Q: The target is a DUF2524 domain-containing protein: MATRQSIDEFIQKSTETLEFANEQFDLSSRQEHYNEEEFSKAQLMLENTVNELEKLKDVANDQQRERLDRARVQIQSLQNQMILGISYDNE

The starting antibody Fv, numbered sequentially along each chain, is: VH: QVQLVQSGAEVKKPGSSVKVSCKASGYTFTNYVISWVRQAPGQGLEYLGYIYPKSDYLNYNDKFKGRVTITADKSTSTAYMELSSLRSEDTAVYYCARMEVGRFKDNTGVWGQGTMVTVSS VL: DVVMTQSPLSLPVTLGQPASISCRSSQSVSYSAGNTLFYWFQQRPGQSPRRLIYKASIRDSGVPDRFSGSGSGTDFTLKISRVEAEDVGVYYCMQAFVLPLTFGQGTKLEIK

The predicted pose of the binder on its target:
């Protein structure tokens, strides 16, 4: 069973990761500020966060799993948006 | 031309597994998500999961509780979907598709021809 | 999961007349700048689905201009200005903004 502090620390970390990744996604949509290296870094950080989340779920109680599941949906939805995102025109 | 060609129909017993292949041609395989969708007889469309071959990113529909495994072989431009612990309600046509837009110039949507999987005792 | 609700589920139409299909999502599937991960598909009898519309309003190559999509947020519409015999089939909406990807129940279009 994960401790409450361990879950709180993970949620804090995942929030920071989501903020960074949202910034990189927003920048990619405005092309003139796009940085491919930072965009790729954001994608990797999101994937690492999901992997850690899944480990924590193995030892979490029901309430903790619900919190982790909400975080997972947010993270995976952003990963999807970054992959599918704003279509490049046929330009 | 963009094309997805799937493996042939399968008849399976409950409790076994099935692995469906999806060969892509006519485009850069790694640049686009390949999604898997099924359709039970007379029913609507149901998402199973997808793979983005460039990064091997995977998403699975939690409804299947880890029974679905999606992989891609970049050297053959082929995606695979395996469904384990088959039940009779898994009887359906299974499709692979490039159905979402991506970040690249070629935005062609394409679906495979479908693979009928019949699960019966 | 985002629930996609289509209306009507059955749509009998006289040849040459307009048709309209509604799809409502249980939460927004748009984000700013008109980037909407919302799609319409057509499935003719005995065939695989075919994408008609992406980004809620953009027609795929080869899709006749009698098909048009509109909407944003939670309310979306597919219109066919003049129904032809080849339009018979089932139409599905789909969102790809929130995982898992989810489809509407389908609207069966038939000629009266």
């Amino acid at each position: 069973m994960a401790t409450r502090q361990s879950i709180d620390e993970f949620i804090q970390k995942s929030t920071e990761t989501l903020e960074f990744a949202n910034e990189q996604f927003d920048l990619s949509s405005r092309q003139e500020h796009y940085n491919e290296e930072e965009f790729s870094k954001a994608q990797l950080m999101l994937e690492n966060t999901v992997n850690e989340l899944e480990k924590l779920k193995d030892v979490a109680n029901d309430q903790q799993r619900e919190r982790l599941d909400r975080a997972r949906v947010q993270i995976q939805s952003l990963q999807n948006q970054m992959i599918l995102g704003i279509s490049y025109d046929n330009e | 031309q963009v094309q997805l060609v799937q493996s042939g129909a399968e008849v399976k017993k409950p409790g076994s597994s099935v692995k469906v292949s999806c060969k892509a041609s006519g485009y850069t395989f790694t640049n686009y998500v390949i999604s898997w969708v099924r359709q039970a007889p007379g029913q609507g469309l149901e998402y199973l999961g997808y793979i983005y071959p460039k990064s091997d990113y995977l998403n699975y529909n939690d409804k299947f509780k880890g029974r679905v495994t999606i992989t891609a072989d970049k050297s053959t431009s082929t995606a695979y979907m395996e469904l384990s612990s088959l039940r009779s309600e898994d009887t359906a046509v299974y499709y692979c598709a490039r159905m979402e837009v991506g970040r690249f110039k070629d935005n062609t949507g394409v679906w495979g021809q479908g693979t009928m999987v019949t699960v019966s005792s | 999961d985002v629930v996609m609700t289509q209306s009507p589920l059955s749509l009998p139409v006289t040849l040459g007349q307009p048709a309209s299909i509604s799809c409502r999502s249980s939460q927004s599937v748009s984000y700013s700048a008109g980037n909407t991960l919302f799609y319409w598909f057509q499935q003719r009898p005995g065939q695989s689905p075919r994408r008609l519309i992406y980004k809620a309003s953009i027609r795929d190559s080869g899709v006749p201009d009698r098909f048009s999509g509109s909407g944003s947020g939670t309310d979306f519409t597919l219109k066919i200005s003049r129904v032809e015999a080849e339009d018979v089939g089932v139409y599905y909406c789909m969102q790809a903004f929130v995982l898992p990807l989810t489809f509407g129940q389908g609207t069966k279009l038939e000629i009266k």

A: All structures and binding effects here are inferred by computation rather than measured.

Q: With the start as the reference, what would you expect serine in place of VH Tyr52 and alanine in place of VH Val101 to do to binding?

A: Probably weaken it, according to the prediction. In the reference, Tyr52 in CDR-H2 rests against target Ile83, and Val101 in CDR-H3 grazes target Leu84. Both substitutions remove hydrophobic surface, which may matter, but the variant has no reliable pose to inspect.

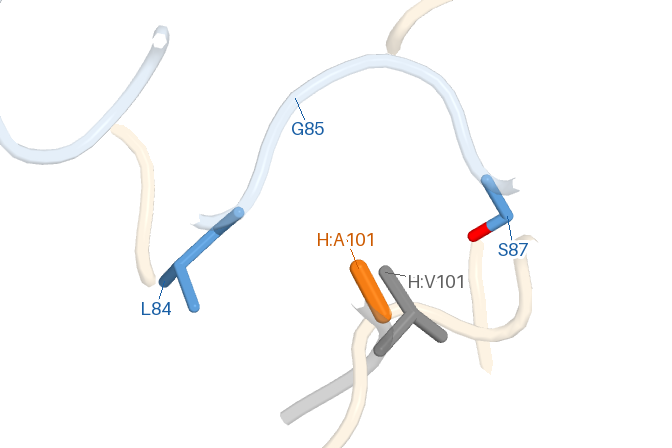
Alanine (orange) in place of VH Val101 (gray), overlaid on the reference pose, with target Leu84, Gly85 and Ser87 in blue. Only one of the repeated predictions is pictured each time, with dashes for its possible hydrogen bonds; some don't hold up in repeat predictions, and the text doesn't count them.

Q: How do aspartate in place of VH Tyr52 and glycine in place of VH Lys105 alter the interaction?

A: It is predicted to be diminished. Lys105 only brushes the target's tail, Asp89 to Glu91, while the aspartate puts a charge where a ring covered target Ile83. That seems a poor match, though this variant cannot be placed with confidence either.

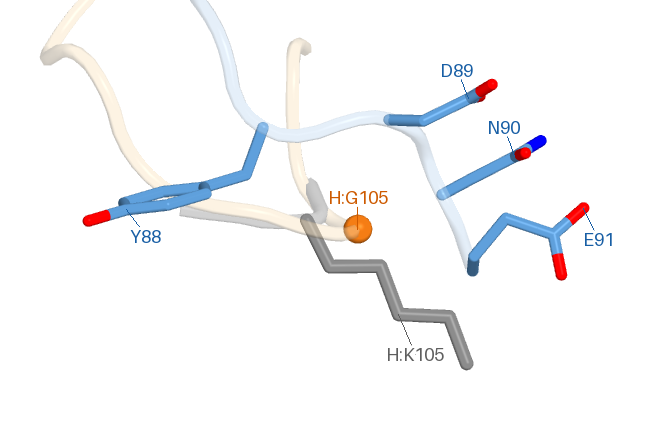
Glycine in place of VH Lys105, overlaid on the reference pose, with target Tyr88 through Glu91.

Q: True or false: with asparagine in place of VH Glu100 and valine in place of VL Leu99, the variant binds less tightly than the reference.

A: False; it is predicted to bind more tightly, and becomes the reference. Glu100 lay against hydrophobic target Leu84, whereas the neutral asparagine hydrogen-bonds to target Ser87. In CDR-L3, valine keeps leucine's packing on target Gln76 and Asn80 and its backbone bond to Ser77, and adds packing on Val73 and Ser77 of that helix. The pose shifts, bringing VH Arg103 onto target Tyr34 and VL Leu37 onto target Gln81. Either substitution could be responsible.

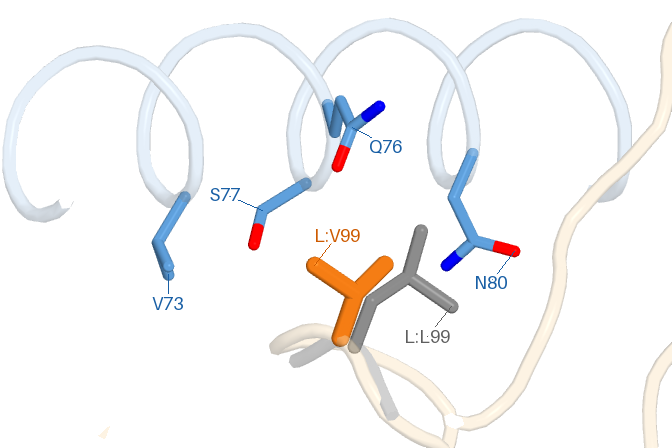
Valine in place of VL Leu99, with target Val73, Gln76, Ser77 and Asn80.

Q: Predict how serine in place of VL Val99 and tyrosine in place of VL Leu101 affect complex formation.

A: It is predicted to be strongly disfavoured, with no dependable pose. Serine may be too small and polar to reproduce valine's fit along the helix, and tyrosine may crowd target Asn80, which Leu101 just reaches.

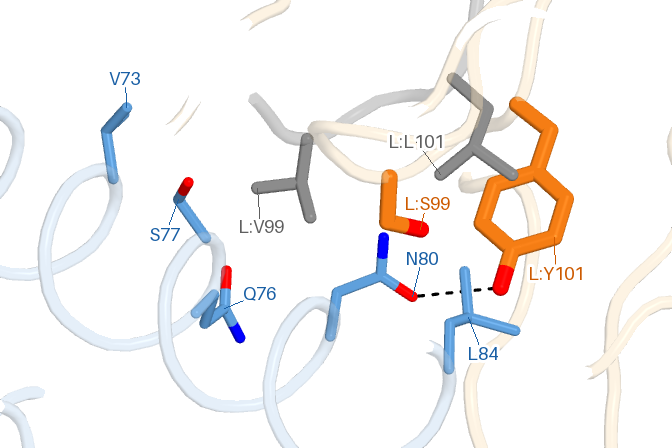
Serine in place of VL Val99 and tyrosine in place of VL Leu101, with target Val73, Gln76, Ser77 and Asn80.

Q: What would you expect from phenylalanine in place of VH Val33, threonine in place of VH Phe104 and arginine in place of VL Ala33?

A: Much weaker predicted binding. Val33 sits against target Leu84, where a ring might not fit. Phe104 only skims target Ser87, and Ala33 has no consistent partner. Without a trustworthy pose for the variant, crowding remains a guess.

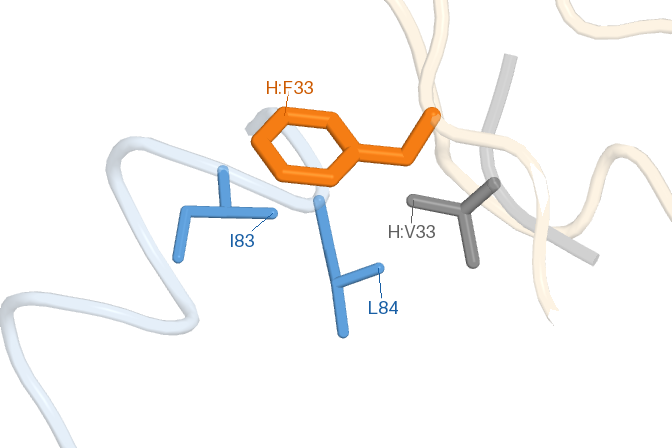
Phenylalanine in place of VH Val33, with target Ile83 and Leu84.

Q: State how asparagine in place of VL Ser32 and phenylalanine in place of VL Val98 alter the interaction.

A: They leave the modelled interaction essentially unaltered, so the reference stays. Asparagine grazes target Asp26, where serine had no stable contact. Phenylalanine brushes target Ser77, much as valine brushed Val73 and Ser77. VH Arg103 gains packing on target Ile86, but both substituted positions appear peripheral.

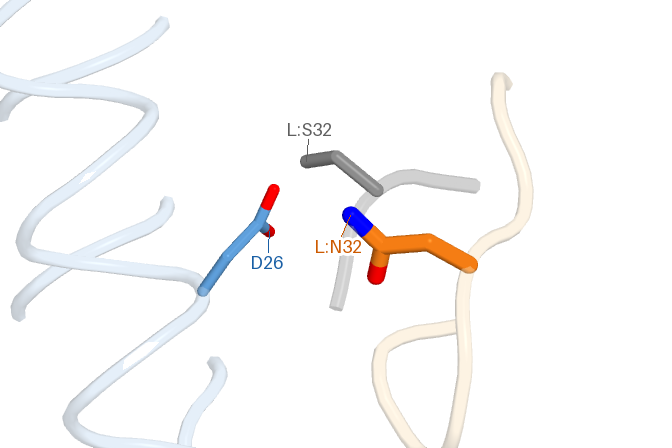
Asparagine in place of VL Ser32, with target Asp26 and the reference overlaid on the new pose.

Q: True or false: leucine in place of VH Val101 and alanine in place of VH Gly102 loosen binding.

A: True, in the prediction. Leucine retains valine's light touch on target Leu84 but not Ser87, and alanine loses glycine's faint contacts with target Leu84 and Gly85. VH Arg103 also leaves target Tyr34. The added bulk may change how CDR-H3 lies.

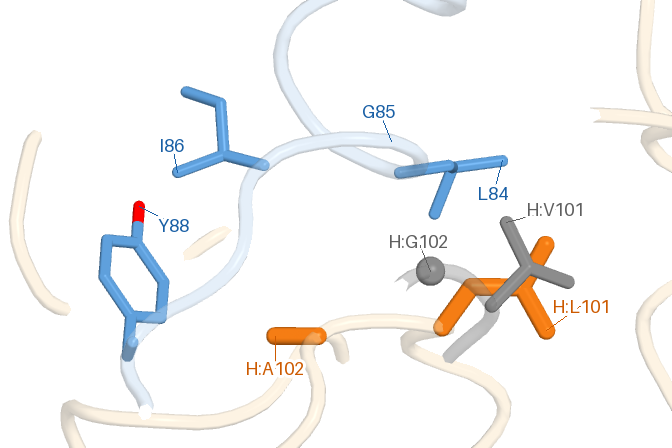
Leucine in place of VH Val101 and alanine in place of VH Gly102, with target Leu84, Gly85, Ile86 and Tyr88.

Q: Predict the outcome of leucine in place of VH Gly102 and serine in place of VL Leu101.

A: Complex formation is predicted to be disfavoured. The new leucine merely skims target Leu84 and Ile86, and serine gives up a slight contact with target Asn80. VL Asn35 settles on target Phe25, but VH Arg103 again leaves target Tyr34. Glycine's flexibility may be worth more than a larger side chain.

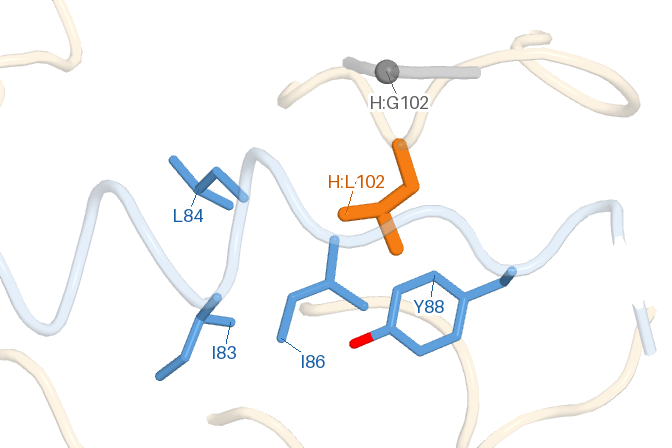
Leucine in place of VH Gly102, with target Ile83, Leu84, Ile86 and Tyr88 and the reference overlaid on the new pose.

Q: What would you expect asparagine in place of VH Tyr32, serine in place of VH Phe104 and phenylalanine in place of VL Asn35 to do to binding?

A: They are predicted to strengthen it, and all three carry into the new reference. Asn35 in CDR-L1 hardly reached target Phe25, whereas phenylalanine lies against target Gln81 and Gly85, where glycine's lack of a side chain plausibly leaves room for a ring. VH position 32 still has no steady contact, and VH position 104 trades a light touch on target Ser87 for others on Tyr88 and Glu91.

The pose also shifts. VH Tyr52 now meets target Ile86 and hydrogen-bonds to target Tyr88, which VH Lys54 also leans on, while VH Arg103 leaves target Tyr34. No single substitution can take the credit.

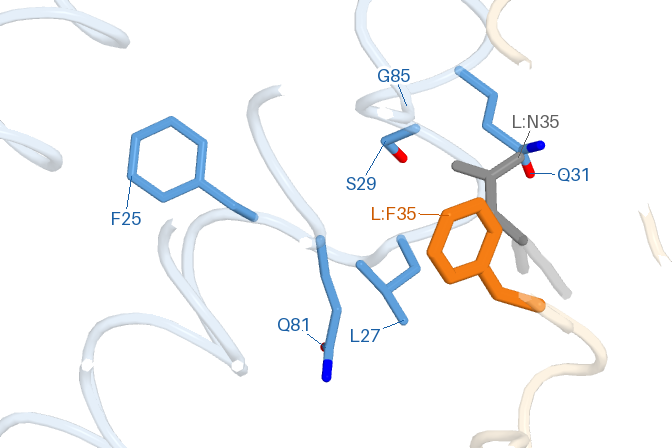
Phenylalanine in place of VL Asn35, with target Phe25, Gln81 and Gly85 among the residues drawn.

Q: How do tyrosine in place of VH Asn100 and glutamine in place of VL Tyr31 alter the interaction?

A: The computed interaction is diminished. In this reference, Asn100 hydrogen-bonds to the backbone of target Ile83 and rests on Leu84; tyrosine, perhaps too large, does neither. Hydrogen bonds from VH Tyr57 to target Gln79 and VH Val101 to target Leu84 also disappear. Glutamine packs against target Phe25, where Tyr31 only grazed Asn22, apparently without compensating.

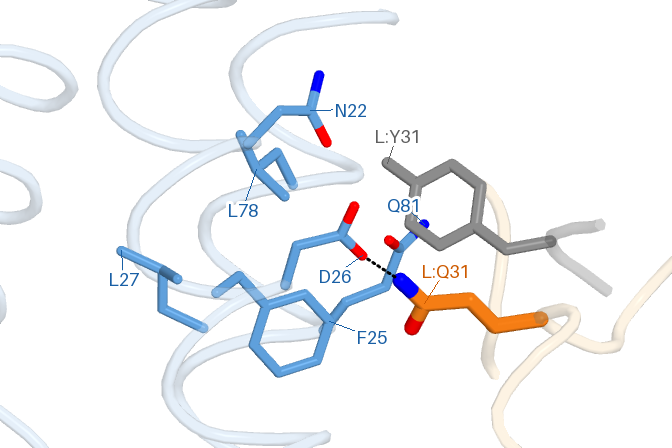
Glutamine in place of VL Tyr31, with target residues including Asn22, Phe25 and Asp26.

Q: True or false: aspartate in place of VH Tyr52 and asparagine in place of VL Tyr31 give looser binding.

A: True, looser binding is predicted. Aspartate scarcely reaches target Ile83, giving up tyrosine's packing on Ile83 and Ile86 and its bond to Tyr88. A short, charged side chain probably suits this hydrophobic patch poorly. The asparagine only brushes target Phe25, and VH Tyr57 and Asn100 lose their bonds to target Gln79 and Ile83.

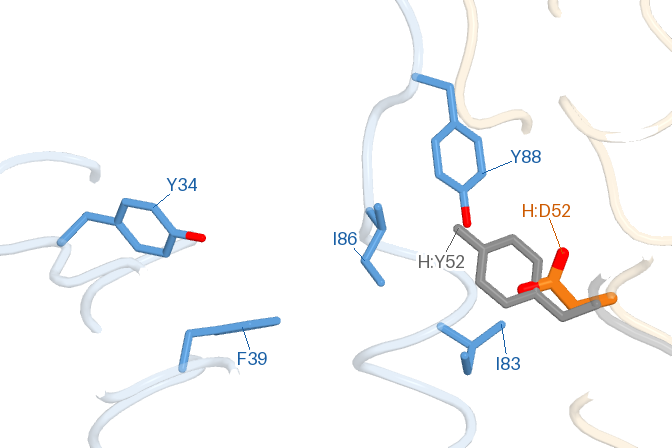
Aspartate in place of VH Tyr52, with target Tyr34, Phe39, Ile83, Ile86 and Tyr88.

Q: Predict the effect of histidine in place of VL Tyr31 and isoleucine in place of VL Val99.

A: Complex formation is predicted to be about unchanged, and neither is kept. Isoleucine, branched like valine, preserves most of the helix contacts, including the backbone bond to target Ser77. Histidine gains hydrogen bonds to target Asn22 and Asp26 and packing on Phe25. The contacts do not explain why no benefit follows.

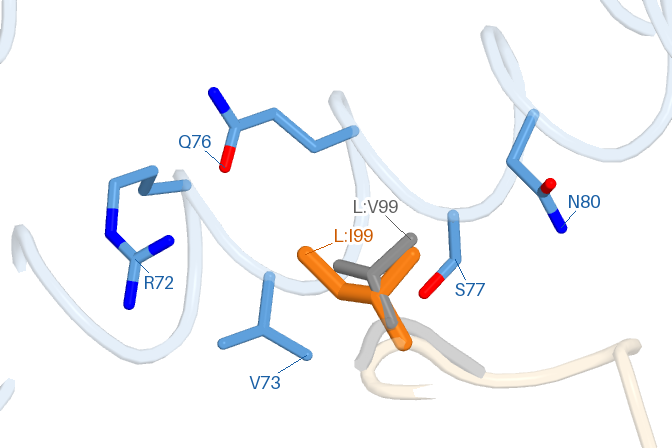
Isoleucine in place of VL Val99, with target Arg72, Val73, Gln76, Ser77 and Asn80.

Q: What would you expect from leucine in place of VH Thr30, arginine in place of VH Tyr52 and serine in place of VH Asn100?

A: Binding is expected to be far weaker. Arginine forms a salt bridge with target Glu36 but abandons Ile83, Ile86 and Tyr88. Serine loses asparagine's bond to the target backbone, and leucine loses threonine's faint contact with target Tyr88. The pose shifts, and the new charge pair seems a poor exchange for the old fit.

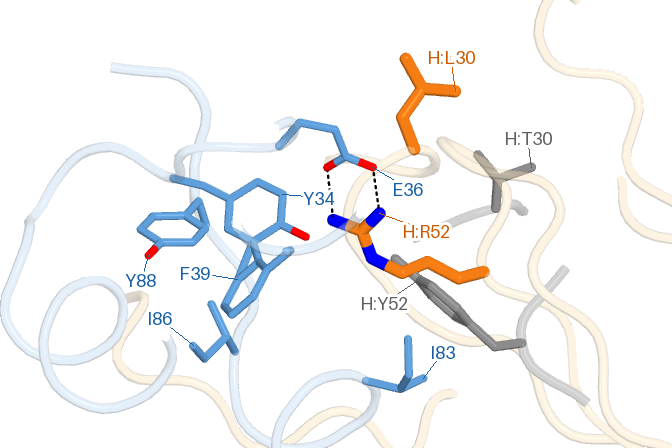
Arginine in place of VH Tyr52 and leucine in place of VH Thr30, with target residues including Glu36, Ile83, Ile86 and Tyr88.

Q: State how isoleucine in place of VH Tyr57 and glutamine in place of VL Leu101 alter the interaction.

A: It is predicted to be greatly diminished. Isoleucine still contacts target Gln79 and Ile83, and adds Glu47, but cannot make tyrosine's hydrogen bond to Gln79. Glutamine gains a bond to target Asn80, yet VH Tyr52 and Lys54 lose their hold on target Tyr88. VH Lys65 also approaches target Lys57, which may add repulsion.

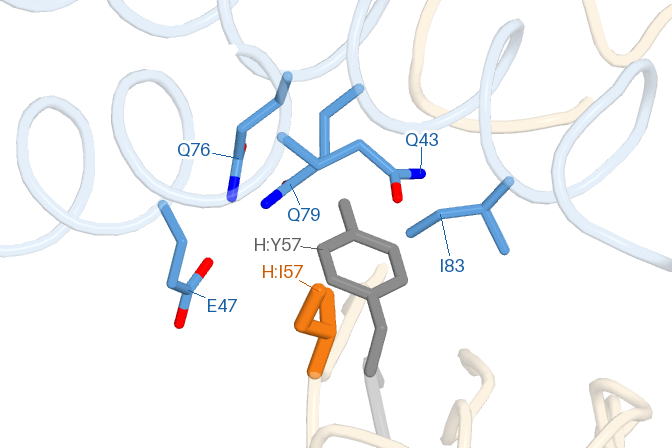
Isoleucine in place of VH Tyr57, with target Gln43, Glu47, Gln76, Gln79 and Ile83.

Q: True or false: phenylalanine in place of VH Tyr52, glycine in place of VL Phe35 and tyrosine in place of VL Val99 loosen binding.

A: True, as modelled. The new phenylalanine rests on target Ile83 and Tyr88 but lacks the hydroxyl for hydrogen bonding. Glycine gives up the packing on target Gln81 and Gly85. Tyrosine keeps the backbone bond to target Ser77 but packs only against Gln76. Any of these losses might outweigh new bonds elsewhere, such as VH Asn59 to target Asn80.

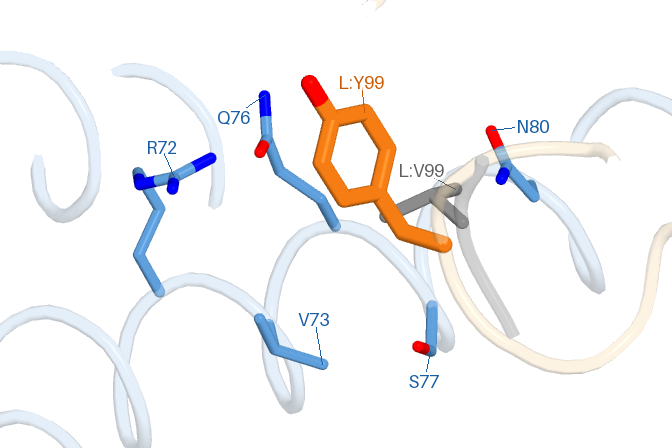
Tyrosine in place of VL Val99, with target Arg72, Val73, Gln76, Ser77 and Asn80.

Q: Predict the outcome of leucine in place of VH Asn31 and isoleucine in place of VH Asn100.

A: Complex formation is predicted to be strongly disfavoured. Leucine only grazes target Tyr88, where Asn31 packed. Isoleucine stays on target Leu84 and gains a backbone bond to Tyr88, but its side chain cannot bond to the Ile83 backbone. Although VH Lys54 gains a salt bridge with target Glu36, VH Tyr52 and Tyr57 lose their hydrogen bonds, suggesting a wider disturbance.

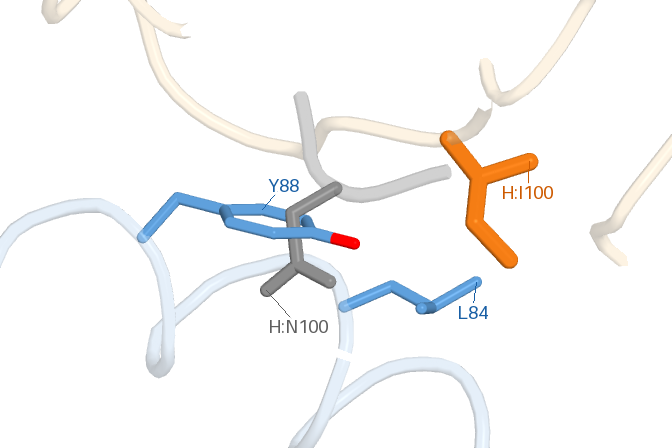
Isoleucine in place of VH Asn100, with target Leu84 and Tyr88 and the reference overlaid on the new pose.

Q: On this reference, what would you expect from aspartate in place of VH Tyr52 and glycine in place of VH Lys105?

A: Weaker predicted binding, as on the starting design. Aspartate keeps contact with target Ile83 but not Ile86 or Tyr88, and glycine loses a marginal contact with target Asp89. Backbone bonds from VH Gly102 and Arg103 to target Leu84 and Tyr88 also vanish, so CDR-H3 may sit less securely.

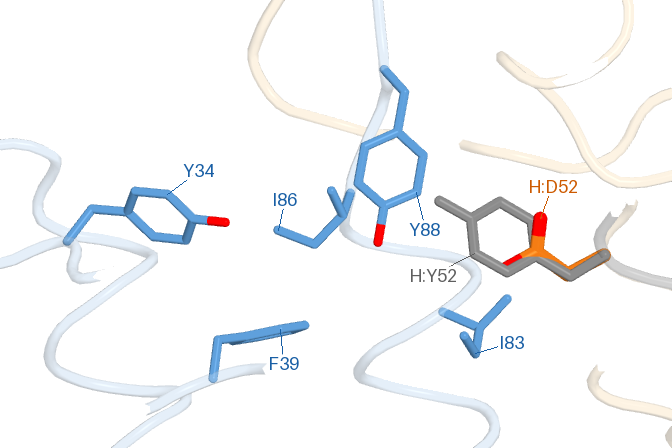
Aspartate in place of VH Tyr52, shown with target Tyr34, Phe39, Ile83, Ile86 and Tyr88.

Q: How do alanine in place of VH Lys54, histidine in place of VH Tyr57 and phenylalanine in place of VH Gly102 alter the interaction?

A: The predicted interaction is sharply diminished. Alanine loses lysine's contact with target Tyr88, and histidine packs as tyrosine did but misses the bond to target Gln79. Phenylalanine exchanges glycine's backbone bond with target Leu84 for packing on Gly85. In the shifted pose, VH Tyr52 and Asn100 lose hydrogen bonds too.

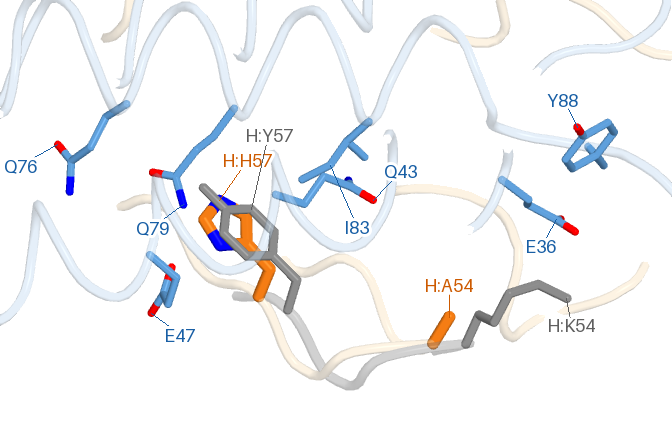
Histidine in place of VH Tyr57 and alanine in place of VH Lys54, with target residues including Gln79, Ile83 and Tyr88.

Q: Which design is best overall?

A: The one carrying VH Asn32, Asn100 and Ser104 with VL Phe35 and Val99. It is predicted to bind far better than the start, with moderate confidence in its interface: VH: QVQLVQSGAEVKKPGSSVKVSCKASGYTFTNNVISWVRQAPGQGLEYLGYIYPKSDYLNYNDKFKGRVTITADKSTSTAYMELSSLRSEDTAVYYCARMNVGRSKDNTGVWGQGTMVTVSS VL: DVVMTQSPLSLPVTLGQPASISCRSSQSVSYSAGFTLFYWFQQRPGQSPRRLIYKASIRDSGVPDRFSGSGSGTDFTLKISRVEAEDVGVYYCMQAFVVPLTFGQGTKLEIK

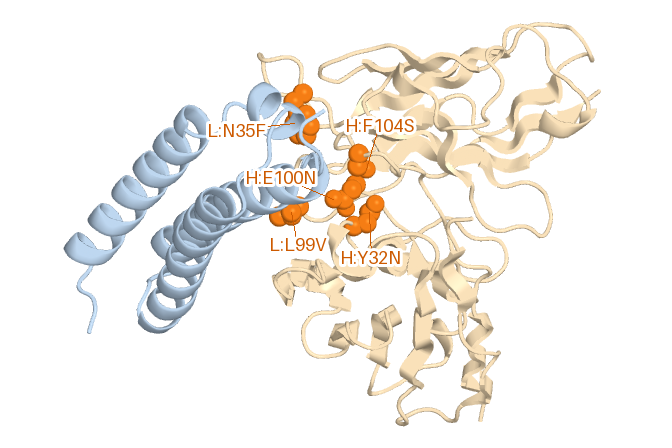
The final complex, with the target pale blue, the binder pale orange and side chains that differ from the start as orange spheres.

Q: What does this target want from a binder?

A: The predictions favour covering its helix from Arg72 to Gly85 and the following loop through Tyr88. Since substitutions always come in groups here, each positional preference is an inference.

In VH, they favour tyrosines that both pack and hydrogen-bond: Tyr52 at target Ile83, Ile86 and Tyr88, and Tyr57 at target Gln79. Around target Leu84, they favour compact VH Val33, an amide at VH Asn100 to bond to the target backbone, and VH Gly102 to let the backbones meet. In VL, they favour valine or isoleucine at position 99 against the helix, a ring at position 35 over target Gln81 and Gly85, and keeping VL Leu101.

They disfavour charged or small residues at VH 52, added bulk at VH 33 or 102, and serine or tyrosine at VL 99. They also argue against gaining a salt bridge or hydrogen bond at the edge at the cost of these central contacts.